Interviewer: The target is PTS sugar transporter subunit IIB from Vagococcus: MYRIMLACAGGMSTSLLATSMRKAGDEMGIEMTVAAMPVGNVAAVREDIDILLIGPQVRYQIEQVKKIYQELPVTVQVIDSLDYGRMLGEKVLKQALETYKLERGRD

The starting minibinder is: GIEDAYLLLLYYLDGMADNNYQIARAFEYLYKLGKRLGDDDAAEFYKKQYEEYAKNVVDKSDSEDLEKVLAAVEEYV

Modelled complex:
Amino acid sequence: MYRIMLACAGGMSTSLLATSMRKAGDEMGIEMTVAAMPVGNVAAVREDIDILLIGPQVRYQIEQVKKIYQELPVTVQVIDSLDYGRMLGEKVLKQALETYKLERGRD
Amino acid sequence: GIEDAYLLLLYYLDGMADNNYQIARAFEYLYKLGKRLGDDDAAEFYKKQYEEYAKNVVDKSDSEDLEKVLAAVEEYV
Repeated sequence: MYRIMLACAGGMSTSLLATSMRKAGDEMGIEMTVAAMPVGNVAAVREDIDILLIGPQVRYQIEQVKKIYQELPVTVQVIDSLDYGRMLGEKVLKQALETYKLERGRD
Repeated sequence: GIEDAYLLLLYYLDGMADNNYQIARAFEYLYKLGKRLGDDDAAEFYKKQYEEYAKNVVDKSDSEDLEKVLAAVEEYV
């Protein structure tokens, strides 16, 4: 069970990517959830997250977000700009899971 | 670069598009970008979005913001 949160600017594009990722996860038989929140909510909403993906349009906040999450068992990543623009939900999902396993496989 | 063109069109869709015509035109250009890259999956995804919004066009109001966005990405399509 992987709980994935997208922290983006919001809007239609975030919903499209989340839908693409959910479809990919279902087709791959992966137990996962994908939700979205505005990046401004990262300090207040920290529960039930394994993977936090930062939208490329707000990537300038990545170091601030990592500090907020540094004591939590949450992998924080920026979504590749081209993968986001191409709506490659499967690629985004696979890379997010790979990074999560690498970071958490020693725990 | 090309990723900036994608993100600019998506930024327009997220906050500036007012009607199905403007939305469809943005998806048309997203489709063209996918075709230019040889990315059949992205192109097919955006083509379906274009078709959905294009069939529901009632008002073809012009948008200066849309034309500026399309001009900025034109070299990539």

Designer: All structures and binding outcomes here are predictions, with no experiments behind them.

Interviewer: What does L10S+D39W do to the starting binder, our first template?

Designer: Predicted affinity falls. The binder's Leu10, on helix 1, rests against the target's Ser13, Tyr84 and Met87, while its loop residue Asp39 forms a salt bridge with target Arg86. The mutant cannot be placed reliably, but serine offers less nonpolar surface and tryptophan has no negative charge, so either edit could be responsible.

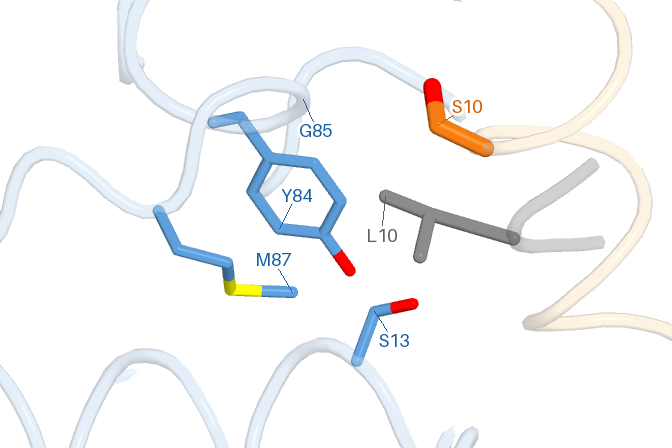
L10S near target Ser13, Tyr84 and Met87, with the old side chain gray, the new one orange and target residues blue. The close-ups each come from a single predicted structure, whose polar contacts are dashed; the discussion ignores those that don't recur across predictions.

Interviewer: And L10W+D39E, at the same positions?

Designer: Predicted affinity falls again, and the binding geometry is uncertain. Glutamate keeps the charge that pairs with target Arg86, so I suspect tryptophan is too bulky for the space binder Leu10 fills. Still, the longer acid might also misalign the salt bridge.

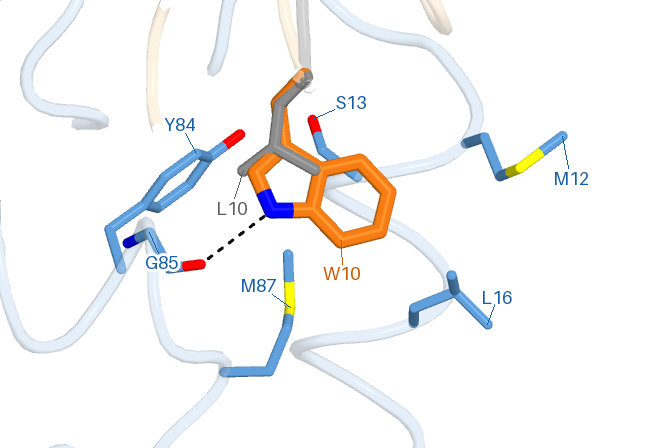
L10W among target Met12, Ser13, Leu16, Tyr84 and Met87.

Interviewer: What about I2F+D14L, both on helix 1?

Designer: There is a large fall in predicted affinity. Binder Ile2 only grazes target Leu82, but binder Asp14 hydrogen-bonds to the backbone of target Met12 and Ser13, and to the Ser13 side chain. A small carboxylate suits such closely spaced donors. No dependable complex emerges for the mutant, but leucine's side chain cannot make those bonds, which is the likelier cause.

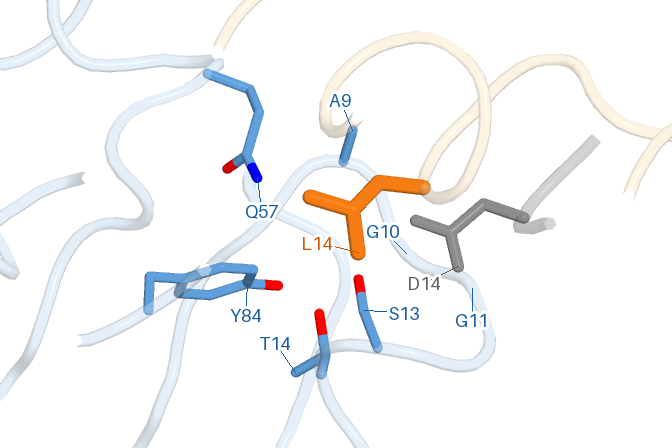
D14L beside target Gly10, Gly11, Ser13 and Thr14.

Interviewer: How does E3W+D14H+Y53L fare?

Designer: Predicted affinity falls sharply, with no clear binding mode. In the template, Glu3 on helix 1 lies against target Ser81 and Leu82, and Tyr53 on helix 3 just brushes target Met12. Histidine can hydrogen-bond, but it is larger than binder Asp14 and lacks its negative charge, so it may fit that site poorly. The other edits could contribute too.

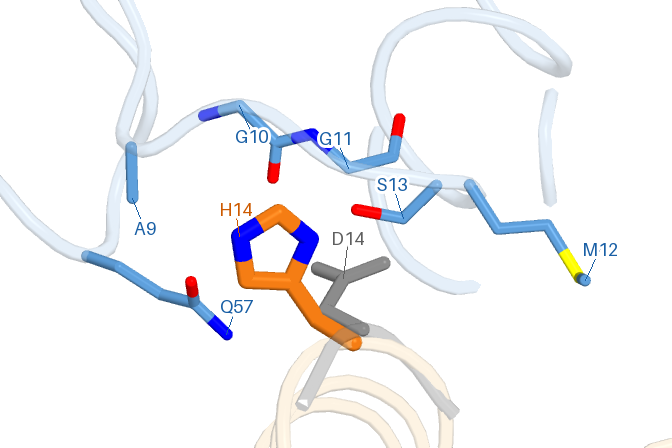
D14H overlaid on the template's pose, near target Gly11, Met12 and Ser13.

Interviewer: What happens with Y6M+A42W?

Designer: The mutant's predicted affinity falls. Binder Tyr6, on helix 1, lies across target Leu82, Gly85 and Arg86, and binder Ala42, on helix 3, meets that same arginine. Methionine gives up a flat ring, and tryptophan may crowd a spot where alanine fits. Without a trustworthy structure, both explanations are inferences.

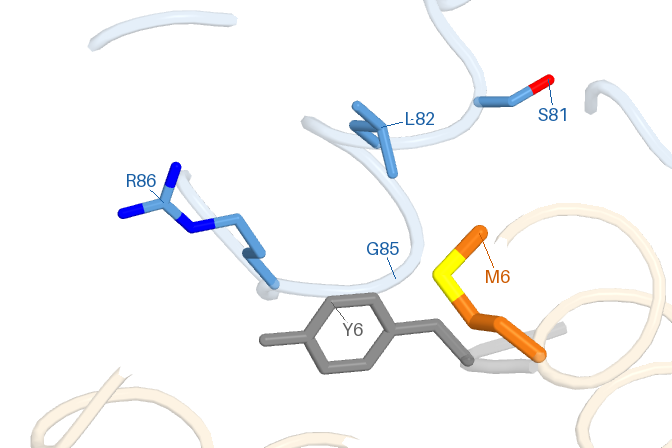
Y6M with target Ser81, Leu82, Gly85 and Arg86.

Interviewer: And E3K+Q49F?

Designer: Predicted affinity holds about level, so the template stays. Binder Lys3 keeps the contact with target Leu82 but loses Ser81. On binder helix 3, Phe49 settles against target Leu16, which Gln49 hardly reaches. A loss and a gain may cancel, or neither may matter much.

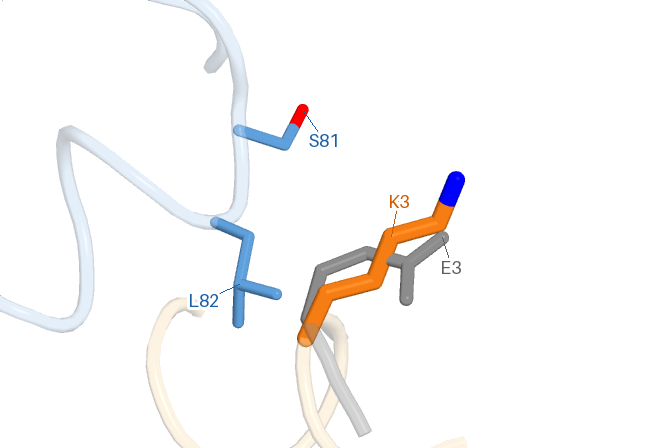
E3K next to target Ser81 and Leu82.

Interviewer: What comes of Y11S+Q49L?

Designer: Predicted affinity rises, and this mutant becomes the template. On binder helix 1, Tyr11 only skims target Gln57, whereas the smaller Ser11 hydrogen-bonds to it. Binder Leu49 turns a marginal contact with target Leu16 into packing between two nonpolar side chains. Both changes look useful, but their shares cannot be separated.

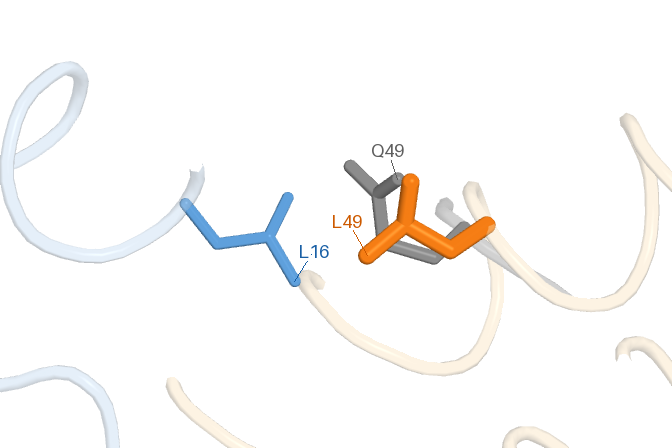
Q49L beside target Leu16.

Interviewer: How does E3D+Q22E+K47R compare with that template?

Designer: It brings another rise in predicted affinity, and all three edits carry forward. Binder Asp3 touches target Ser81 and Leu82, as Glu3 does. Binder positions 22, on helix 2, and 47, on helix 3, make no lasting contact with the target before or after. The contacts do not explain this gain.

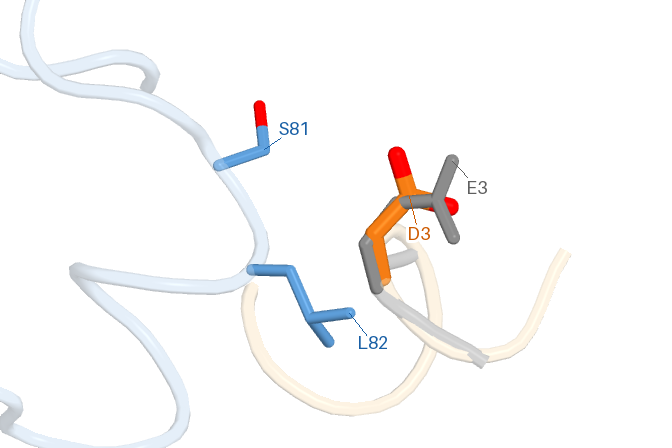
E3D next to target Ser81 and Leu82.

Interviewer: What is the effect of Y6E+S11Q?

Designer: Predicted affinity falls steeply, and the mutant's placement is unresolved. Glutamate might seem a good partner for target Arg86, but it removes the binder ring that also covers target Leu82 and Gly85. Glutamine, meanwhile, may be too long to reproduce the hydrogen bond from binder Ser11 to target Gln57.

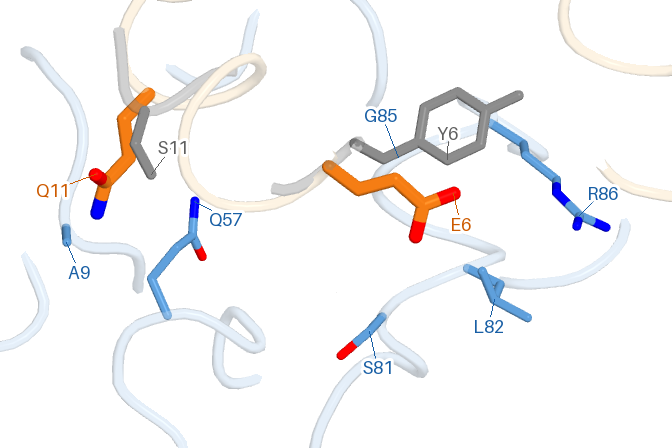
Y6E+S11Q with target Gln57, Leu82, Gly85 and Arg86.

Interviewer: What about F27V+L37Q+F45M?

Designer: Here predicted affinity falls. On binder helix 2, Val27 loses the phenylalanine's contacts with target Met12 and Leu16, and Gln37 loses the leucine's contact with target Arg86. On binder helix 3, Met45 keeps target Met87 but lets go of Leu16, and Ala42 parts from target Arg86. Binder Leu7, Leu10 and Leu13 pick up target Ser81, Gly85 and Met12, respectively, but apparently that does not replace the lost hydrophobic packing.

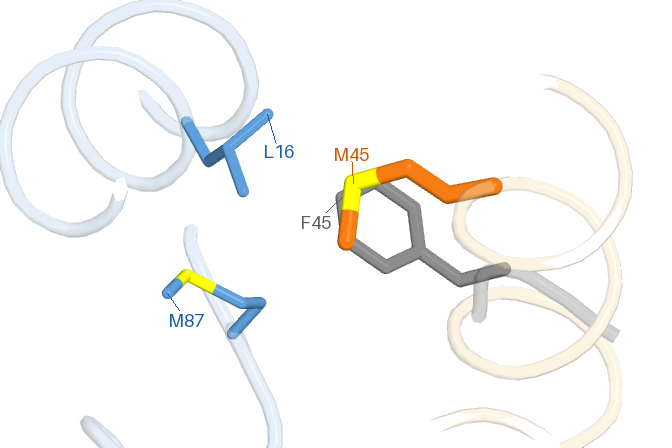
F45M near target Leu16 and Met87.

Interviewer: And Y6F+E64P?

Designer: Predicted affinity rises sharply, making this the new template. Binder Phe6 covers target Leu82, Gly85 and Arg86 just as tyrosine does, so the hydroxyl seems dispensable. Binder position 64, on helix 4, has no stable target contact in either form. Elsewhere, binder Leu7 gains target Ser81 and binder Asp14 gains target Gly10. Helix 1 may therefore sit more snugly, though neither edit can be credited alone.

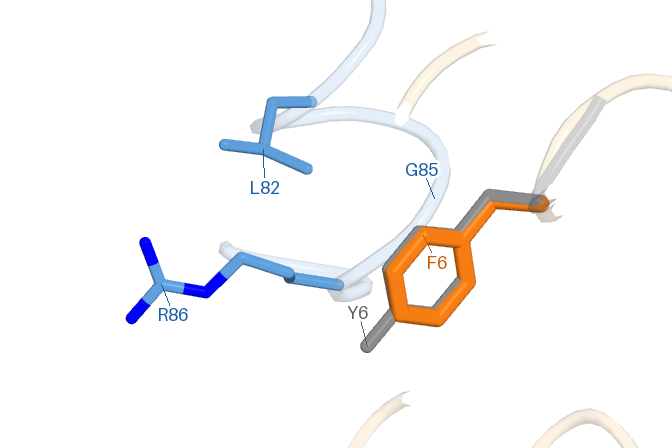
Y6F with target Leu82, Gly85 and Arg86.

Interviewer: Where does F6L+L10K+S11H lead?

Designer: To a large fall in predicted affinity, with no reliable docking. The binder loses its ring at position 6, takes on a charge where Leu10 meets target Tyr84 and Met87, and swaps the serine bonded to target Gln57 for something bulkier. Any of these could disturb how helix 1 sits.

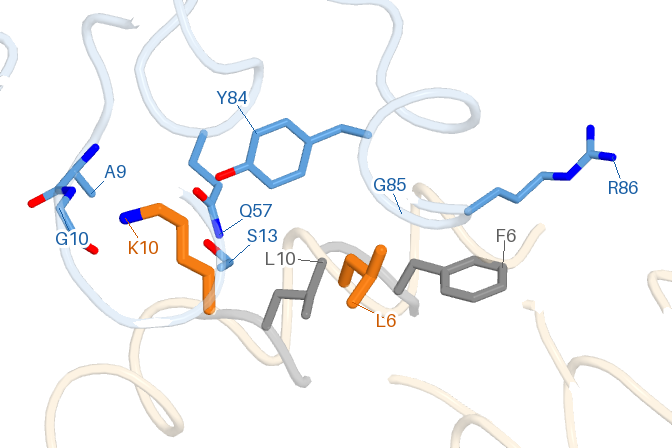
L10K+F6L overlaid on the template's pose, near target Ser13, Tyr84, Gly85 and Arg86.

Interviewer: R47K+L49Q restores two starting residues. What follows?

Designer: Predicted affinity falls. Binder position 47 has no persistent target contact with either residue, while Gln49 retains only a glancing touch on target Leu16. That supports a role for the leucine's packing, although an indirect effect of binder Arg47 remains possible.

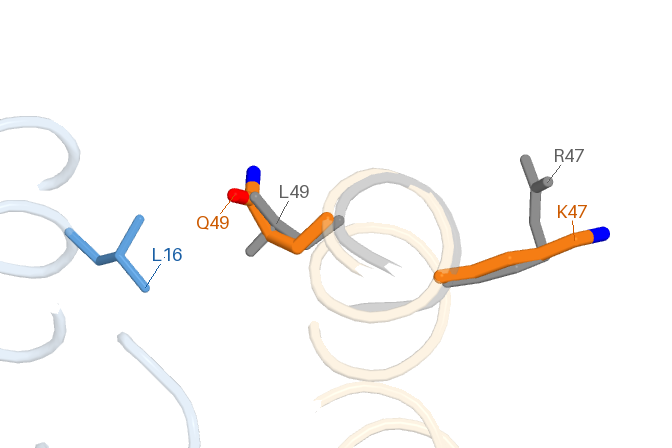
L49Q+R47K, shown with target Leu16.

Interviewer: How about S11A+L49M?

Designer: Predicted affinity falls a long way. Binder Ala11 has no hydroxyl, so the hydrogen bond to target Gln57 disappears, and binder Asp14 also loses its contact with target Gly10. Binder Met49 still lies against target Leu16. That points toward the serine as the greater loss, though the more flexible methionine may carry a cost too.

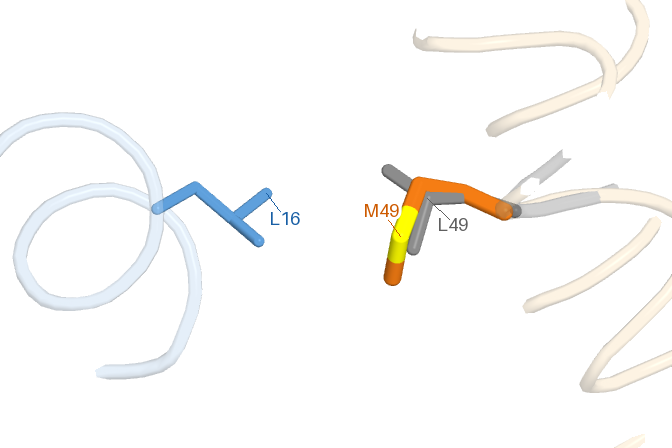
L49M beside target Leu16.

Interviewer: What does S11D+D14V do?

Designer: It produces a steep fall in predicted affinity and leaves the complex poorly defined. Valine cannot replace the hydrogen bonds from binder Asp14 to target Met12 and Ser13. An aspartate one helical turn away, at binder position 11, apparently does not compensate, and it may upset the bond to target Gln57.

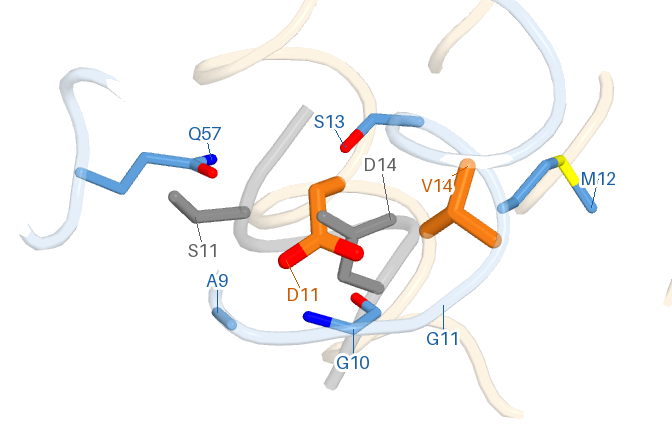
D14V+S11D overlaid on the template's pose, near target Gly10, Gly11, Met12, Ser13 and Gln57.

Interviewer: And D14F+D39Y+Y53I?

Designer: Predicted affinity falls heavily. Aromatic rings replace two binder acids: Asp14, bonded to target Met12 and Ser13, and Asp39, paired with target Arg86. The mutant has no convincing bound arrangement, but losing those polar links probably matters more than altering binder Tyr53's faint contact with target Met12.

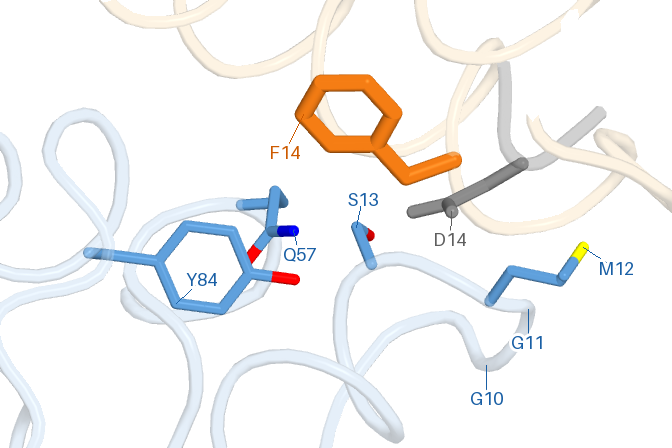
D14F among target Gly10, Gly11, Met12, Ser13 and Tyr84.

Interviewer: Which design comes out best overall?

Designer: The template carrying E3D+Y6F+Y11S+Q22E+K47R+Q49L+E64P. Its predicted affinity is far above the starting binder's, and its interface is modelled with confidence.

Its sequence is: GIDDAFLLLLSYLDGMADNNYEIARAFEYLYKLGKRLGDDDAAEFYRKLYEEYAKNVVDKSDSPDLEKVLAAVEEYV

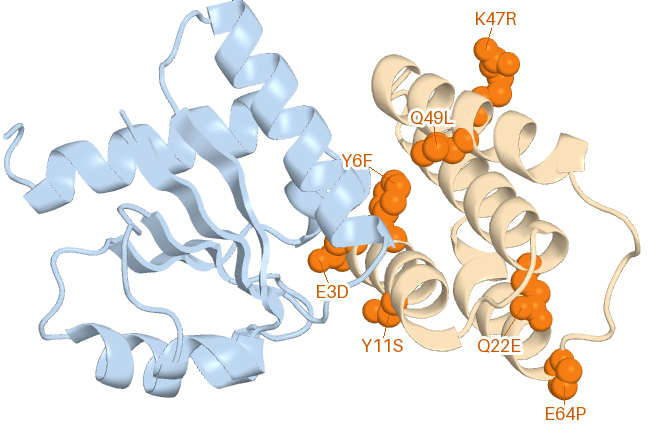
The whole final complex, with the target pale blue, the binder pale orange and side chains that differ from the start as orange spheres.

Interviewer: So what does this target want from a binder?

Designer: The predictions favor a helix 1 that combines short polar side chains with well-fitted nonpolar ones. Binder Asp14 hydrogen-bonds to target Met12 and Ser13, and binder Ser11 to target Gln57. Binder Phe6 lays a ring over target Leu82, Gly85 and Arg86, while binder Leu10 fits against target Ser13, Tyr84 and Met87. The binder's Asp3 and Leu7 extend that face around target Ser81.

Beyond helix 1, they favor substantial hydrophobic side chains: the binder's Phe27, Phe45 and Leu49 together cover the target's Met12, Leu16 and Met87. Target Arg86 is met by an acid, binder Asp39, with the binder's Leu37 and small Ala42 alongside.

The clearest thing to avoid is replacing binder Asp14, since every mutant that does so shows a large fall in predicted affinity. The predictions also disfavor mutants that remove the binder's rings at 6, 27 and 45, replace Ser11 or Leu49, or put a tiny, bulky or charged residue at 10. Every mutant combines edits, so these preferences are inferred from patterns, and none is isolated to a single position.